# An antibody against a proline-rich loop of a DUF967 domain protein

One proline, flanked by others in a loop near the target's N-terminus, gave this site its character. Around that loop, nearby helices added acidic and basic side chains. The target was a DUF967 domain protein from leotiomyceta, and the binder an antibody Fv. All structures were modeled, so every effect on binding described here is a prediction rather than a measurement.

Target: MSPKVYSARHQGSTSHDVATGPIPSPPTDLEAVKADGDSFTFDQFTVDDAWTLGNLLRQRLTQFAHEKPTLVSIALANSQQVVFQCAVGSGTAPDNEVWVARKRRTVLRFGCSTWLMHCKFKGDEEVFRAKYGMDAAMAAGYAIHGGAVPIRVRGVEGVVAVVVVSGLKQHEDHGVIVETVKGYWQEI

Starting heavy and light chains: VH: QVQLQESGPGLVKPSETLSVTCTVSGGSVSLRGYGWGWIRQPPGKGLEWIGSIDYSRSTNYNPSLKSRVTISVDTSKNQFSLKLSSVTAADTAVYYCARGFGFYSGSDSLKLKYTFYHWGQGTLVTVSS VL: DIQMTQSPSTLSASVGDSVTITCRASQSVDDALAWYQQKPGKAPKLLIYKADDLVSGVPSRFSGSGSGTEFTLTISSLQPDDFATYYCQQQYSYPLTFGQGTKLEIK

This is the structural model for those sequences.
């Protein structure tokens, strides 16, 4: 069965629809997570698409910035080149980039969102570590905390890019990505 | 910014149909992950949920009112509306529209639930002869 | 239907006090519980959802706790702006139900 494919909106699309208020929570049931937004397949994903997605995420996250600064990062999967990154609000620290790297590494290894991984293991990092034969030092390079989502492109095998949000609660970090993609790209 | 504004008749005669419309600006009534609710508050009393309609058009009504309640969406006007038939003096209340954002509870990951964050200012509807 | 019972119905306190309002559900609502603040003539304002998630912009002196059937709203170091009526609401199952309200008055 072919995945749902997302395309950039044409005429009539507007950034005026950036949501306000709390971020809708993602599901926790594994099949529901896959249906809601574990990964997104686009018809194309260029540097311009990454710029658009990153700015929409920045706009959505700005309302929280006074209390909880965040980091948005979009990197290509094959080269790991960062094609968008910004701090949203004052008060982020280098540790935020460590979290971004841990989340990205998980997506690149497992091909699914960190939220799906969280739900799969019910947040139990010891079960996660044991299943994949990791010692504690190896496991510390990964995160099963929501906020990183693979981007795929129709007709291309594998993950093309990884979108990361870090700084809110993990279900919010994941949920904002899902909301933003579904709000500004259309299913074809 | 999402804003909600109720509009209604102010006065409705007993046995007639109460009709209130919520006009939504700064956001779509069809936006995924959101639901739209009607809540009322009789003067000096507490809050009562009347019913909701979500982005997928699923409706739920308070059983105490369900034979009398209809909630509908007009996407072309970006509005959702409440109709309450066969009203009595007991239906006198401030009527609020609200937008809820979706979430899943910790133990029930299959049913999307909604918490009301955006509220209109309310409109008083009095049922009187 | 799930009944929501708040206690106390009325609470008198002074600026600087800490207060706790309790909400009990007649059956489990998991963590699907919200707290609202309402001032006279105004719409309710969401403070807390999912039992303990504080809404952005709400002062950190507000906190929620609980799961299942027992929930609390705590306001530490009361400010003049906090004197209002508070409602809990379960969002676990239809019909959605509110508690009867707790009026927090200045002593």

Numbering runs sequentially along each chain rather than by an antibody scheme. At the start, heavy CDR-H3 lay along the target loop from Thr20 to Asp29, while heavy Tyr34 and Phe101 met its central proline, Pro24. The light chain reached target Pro22, Phe64, Glu67, Lys169 and Glu172. Each variant was compared with the parent sequence, the best design up to that point.

## 1. Heavy G33R

With heavy G33R, predicted affinity fell sharply. The CDR-H1 glycine had only grazed target Pro24, and the variant could not be placed reliably on the target. A long, positive side chain may have been unwelcome between that proline and target Lys182. The parent sequence stayed.

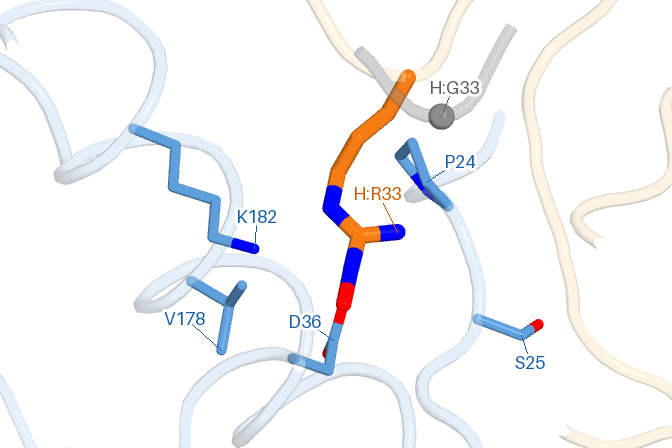
Heavy G33R near target Pro24, Val178 and Lys182, with the old side chain gray, the new one orange and target residues blue. The close-ups each come from a single predicted structure, whose polar contacts are dashed; the text follows the consensus of the predictions, so the two can differ.

## 2. Heavy G102P and L110N

Combining heavy G102P and L110N was predicted to impair binding severely. In CDR-H3, Gly102 had hydrogen-bonded backbone to backbone with target Ser25, and Leu110 had rested against target Asp29. No dependable binding geometry remained. Proline lacks an amide hydrogen and restricts the backbone, making it a plausible cause, although the mutations were not separated. Both were dropped.

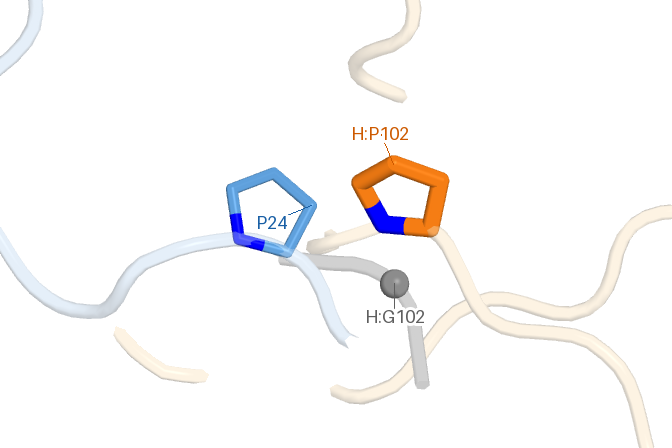
Heavy G102P beside target Pro24.

## 3. Heavy Y117S

The heavy Y117S variant was expected to be a much weaker binder. This CDR-H3 tyrosine had lain against target Gly21 and Pro22, and without it the model settled on no clear complex. Aromatic rings pair well with proline, and serine probably could not cover the same surface. Tyrosine was retained.

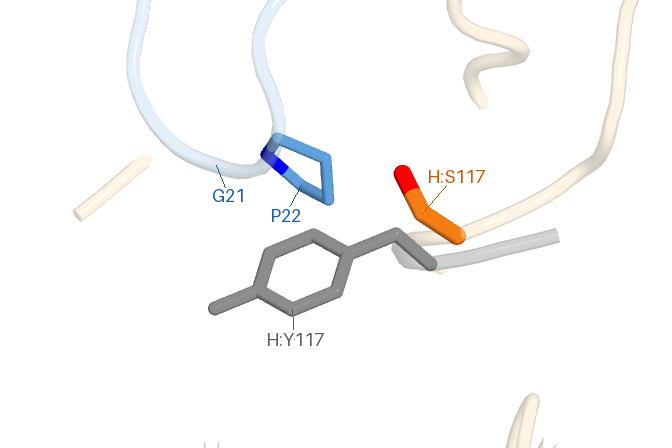
Heavy Y117S with target Gly21 and Pro22.

## 4. Heavy G106S and L110K

Heavy G106S and L110K together raised predicted affinity. Position 106 had no lasting target contact before or after, and position 110 lost its packing against target Asp29, so the contacts did not explain the gain. Lysine may have suited the acidic neighborhood, but neither CDR-H3 mutation was tested alone. Both entered the parent sequence.

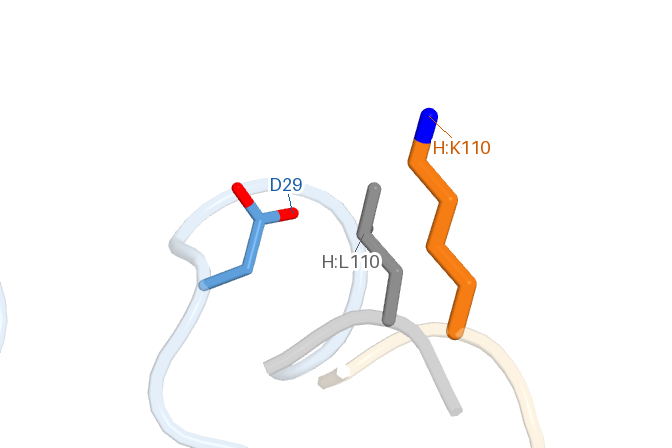
Heavy L110K near target Asp29.

## 5. Heavy G27R and S109V

A variant carrying heavy G27R and S109V was predicted to bind far worse. Gly27 in CDR-H1 had brushed target His16, while Ser109 in CDR-H3 had lightly touched target Pro27, Thr28 and Asp29. The new complex was too uncertain to interpret. Either the long arginine or the branched valine could have crowded the target, and neither was kept.

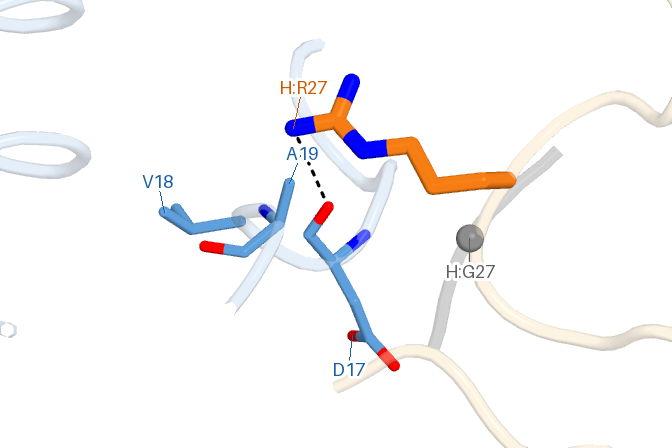
Heavy G27R beside target Asp17, Val18 and Ala19.

## 6. Heavy Y34H and R99S

Predicted affinity dropped steeply with heavy Y34H and R99S. Tyr34 in CDR-H1 had packed against target Pro24 and hydrogen-bonded to target Arg60 and Glu179, while Arg99 in CDR-H3 had bonded to the backbone of target Thr20. The variant had no trustworthy placement. Both replacements were shorter and may have failed to reach those partners, though their effects could not be told apart. The pair was discarded.

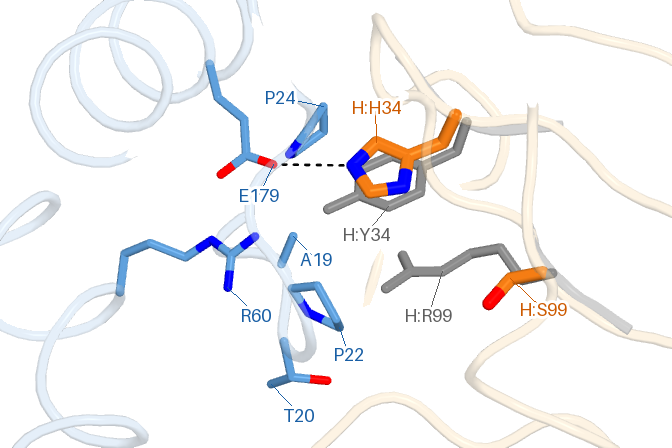
Heavy Y34H and R99S among target Thr20, Pro24, Arg60 and Glu179.

## 7. Heavy G33L

Heavy G33L was predicted to improve binding. Where glycine had scarcely reached target Pro24, leucine packed against Pro24, Glu179 and Lys182. Elsewhere, heavy Tyr104 gained a backbone hydrogen bond to target Ser25, heavy Ser109 bonded to the backbone of target Asp29, and heavy Lys110 settled against that aspartate.

Set beside G33R, this suggested room for a moderate, uncharged side chain that could cover the proline ring and the hydrocarbon stems of its neighbors. Leu33 joined the parent sequence.

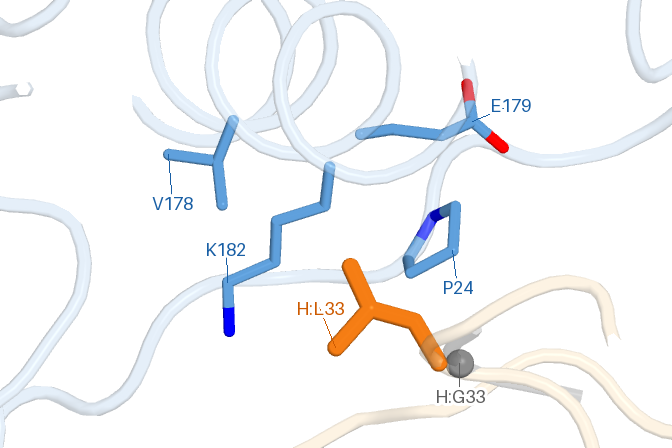
Heavy G33L against target Pro24, Glu179 and Lys182.

## 8. Heavy Y34V

Heavy Y34V was expected to make a far weaker binder. Tyrosine had packed against target Ala19, Pro24 and Glu179 and hydrogen-bonded to Arg60 and Glu179; with valine, no convincing complex emerged. As a single mutation, this showed that Tyr34 mattered in its own right, probably because valine offered neither its ring nor its hydroxyl. The parent sequence was unchanged.

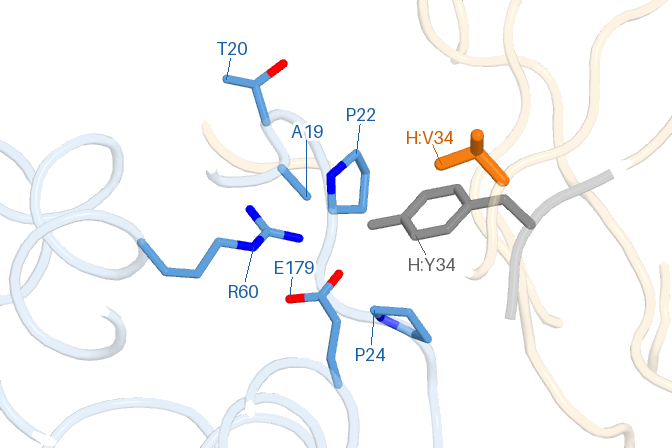
Heavy Y34V with target Ala19, Pro24, Arg60 and Glu179.

## 9. Heavy Y34E and light S56N

Pairing heavy Y34E with light S56N lowered predicted affinity greatly. Besides removing the tyrosine, it replaced a CDR-L2 serine that had packed against target Phe64 and hydrogen-bonded to target Glu67. The binding geometry became uncertain. Glutamate lacked the ring and may have been repelled by target Glu179, but the light mutation's share was unknown. Neither was carried forward.

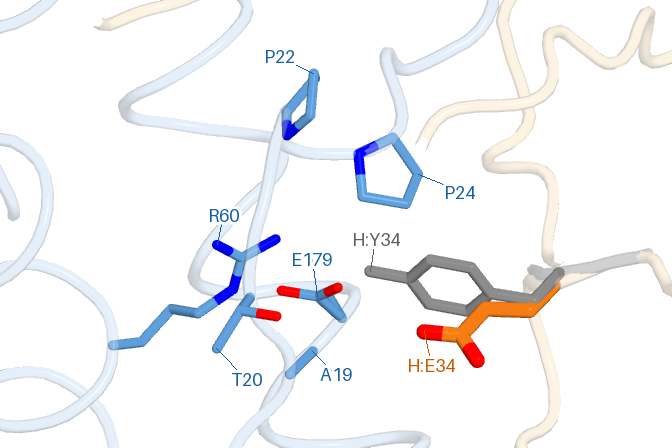
Heavy Y34E, with the variant laid onto the earlier design's pose, near target Pro24, Arg60 and Glu179.

## 10. Heavy S109G

The heavy S109G variant was predicted to bind better. Serine had packed against target Thr28 and Asp29 and bonded to the Asp29 backbone. Glycine instead formed main-chain hydrogen bonds with both residues, although heavy Tyr104 lost its bond to target Ser25. Removing the side chain probably let the two backbones pair more closely, which also fit the earlier result with valine. Gly109 was adopted.

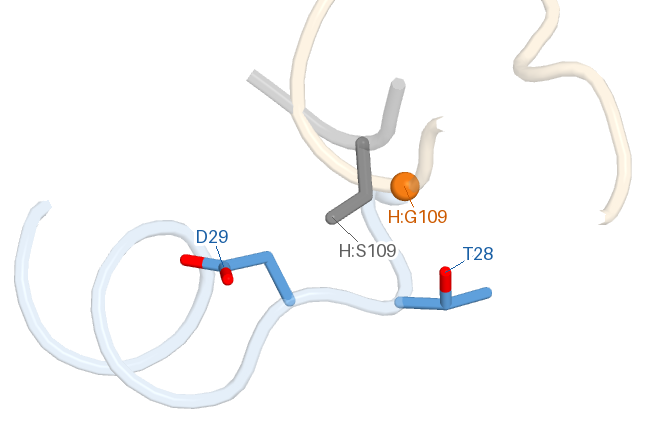
Heavy S109G alongside target Thr28 and Asp29.

## 11. Heavy G27N

Heavy G27N left predicted affinity about level. Glycine had no persistent target contact in this parent sequence, whereas asparagine hydrogen-bonded to the backbone of target Asp17. A bond at the edge of an interface may only repay the cost of displacing water. Glycine stayed.

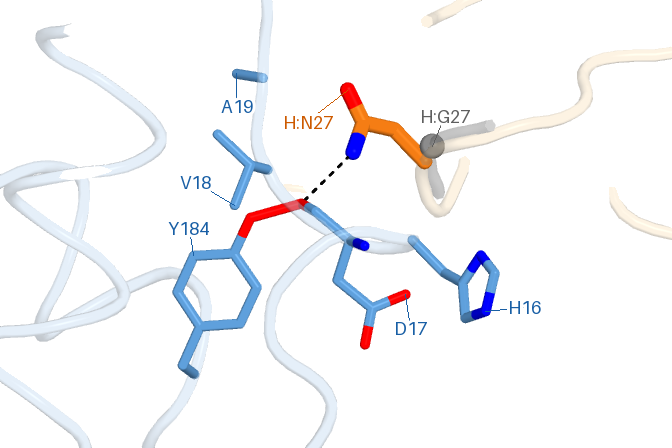
Heavy G27N near target His16, Asp17 and Val18.

## 12. Heavy F103L

With heavy F103L, the design was predicted to bind about as well as before. Both side chains at this CDR-H3 position only skimmed target Ser25, suggesting that the ring contributed little. Heavy Leu33 regained packing against target Lys182 and heavy Tyr104 recovered its bond to target Ser25, without a net benefit. Phenylalanine was retained.

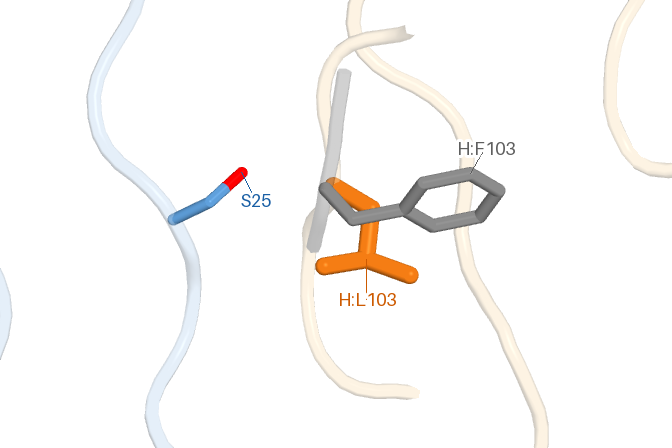
Heavy F103L beside target Ser25.

## 13. Heavy R32K and G102R

Predicted affinity rose with heavy R32K and G102R. In CDR-H1, Lys32 kept arginine's packing against target Lys182 and its salt bridge to target Glu187, without the close like-charge approaches to target Lys4 and Lys182. Arg102 preserved the main-chain bond with target Ser25, added another hydrogen bond to that backbone, and formed a salt bridge with target Asp36.

Unlike proline, arginine kept an amide hydrogen, so position 102 appeared to need an available backbone rather than a small residue. Either mutation could have supplied the gain, and both were kept.

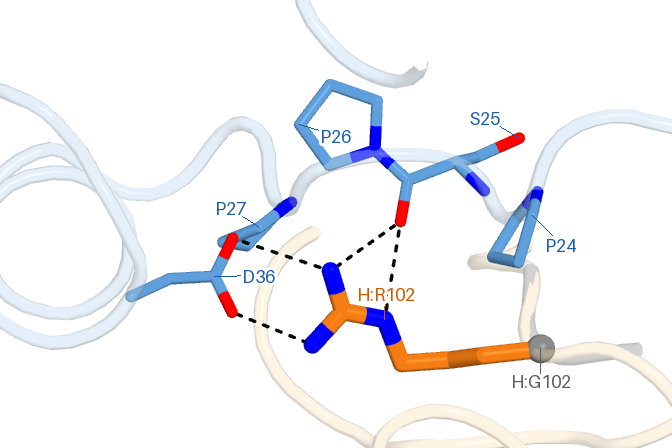
Heavy G102R with target Pro24, Ser25 and Asp36.

## 14. Heavy L112K

Heavy L112K gave what was expected to be a stronger binder. Neither residue at this CDR-H3 position held a contact with the target, and heavy Phe101 lost its packing against target Pro24. The contacts did not account for the gain, though an effect on loop shape was possible. Lys112 was kept.

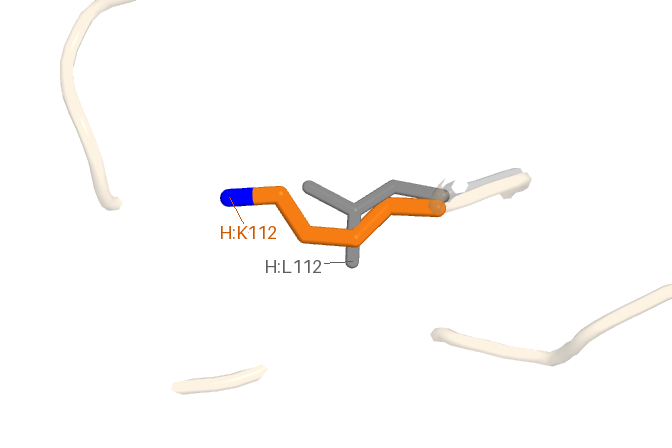
Heavy L112K, with no target residue close enough to be drawn.

## The resulting design

The last variant was the best overall, with a confidently modeled interface and far better predicted binding than the start. It carried heavy R32K, G33L, G102R, G106S, S109G, L110K and L112K, with the light chain unchanged.

Final sequences: VH: QVQLQESGPGLVKPSETLSVTCTVSGGSVSLKLYGWGWIRQPPGKGLEWIGSIDYSRSTNYNPSLKSRVTISVDTSKNQFSLKLSSVTAADTAVYYCARGFRFYSSSDGKKKKYTFYHWGQGTLVTVSS VL: DIQMTQSPSTLSASVGDSVTITCRASQSVDDALAWYQQKPGKAPKLLIYKADDLVSGVPSRFSGSGSGTEFTLTISSLQPDDFATYYCQQQYSYPLTFGQGTKLEIK

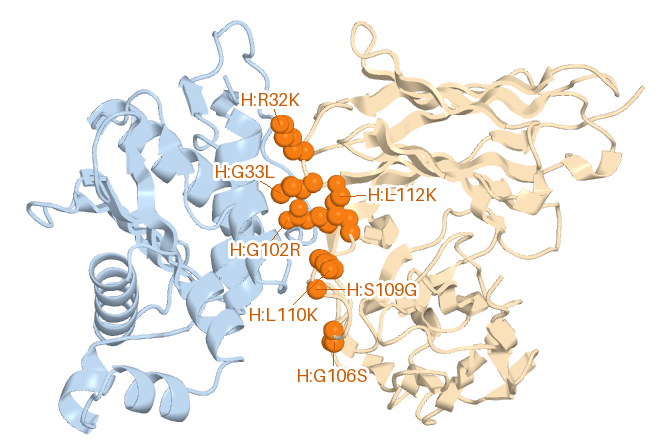
The final complex, with the target pale blue, the binder pale orange and side chains that differ from the start as orange spheres.

## What this target wants

The predictions favored covering the target's prolines with aromatic and nonpolar side chains. Heavy Tyr34 met Pro24 while bonding to Arg60 and Glu179, heavy Leu33 packed alongside, and heavy Tyr117 covered Gly21 and Pro22. Heavy Phe101 on Pro22 and heavy Tyr104 on Ser25 to Pro27 extended that cover, though neither was varied.

They also favored backbone pairing, through heavy position 102 with target Ser25 and a glycine at heavy 109 with target Thr28 and Asp29. Positive residues at heavy 102 and 110 sat well near target Asp36 and Asp29, but each arrived with a second mutation. Light Asp53 held target Lys169, and light Ser56 and Gly57 held target Glu67.

The predictions argued against replacing heavy Tyr34 or Tyr117 with smaller side chains, and against arginine at heavy 33. Less certainly, they disfavored proline at heavy 102 and a branched residue at heavy 109.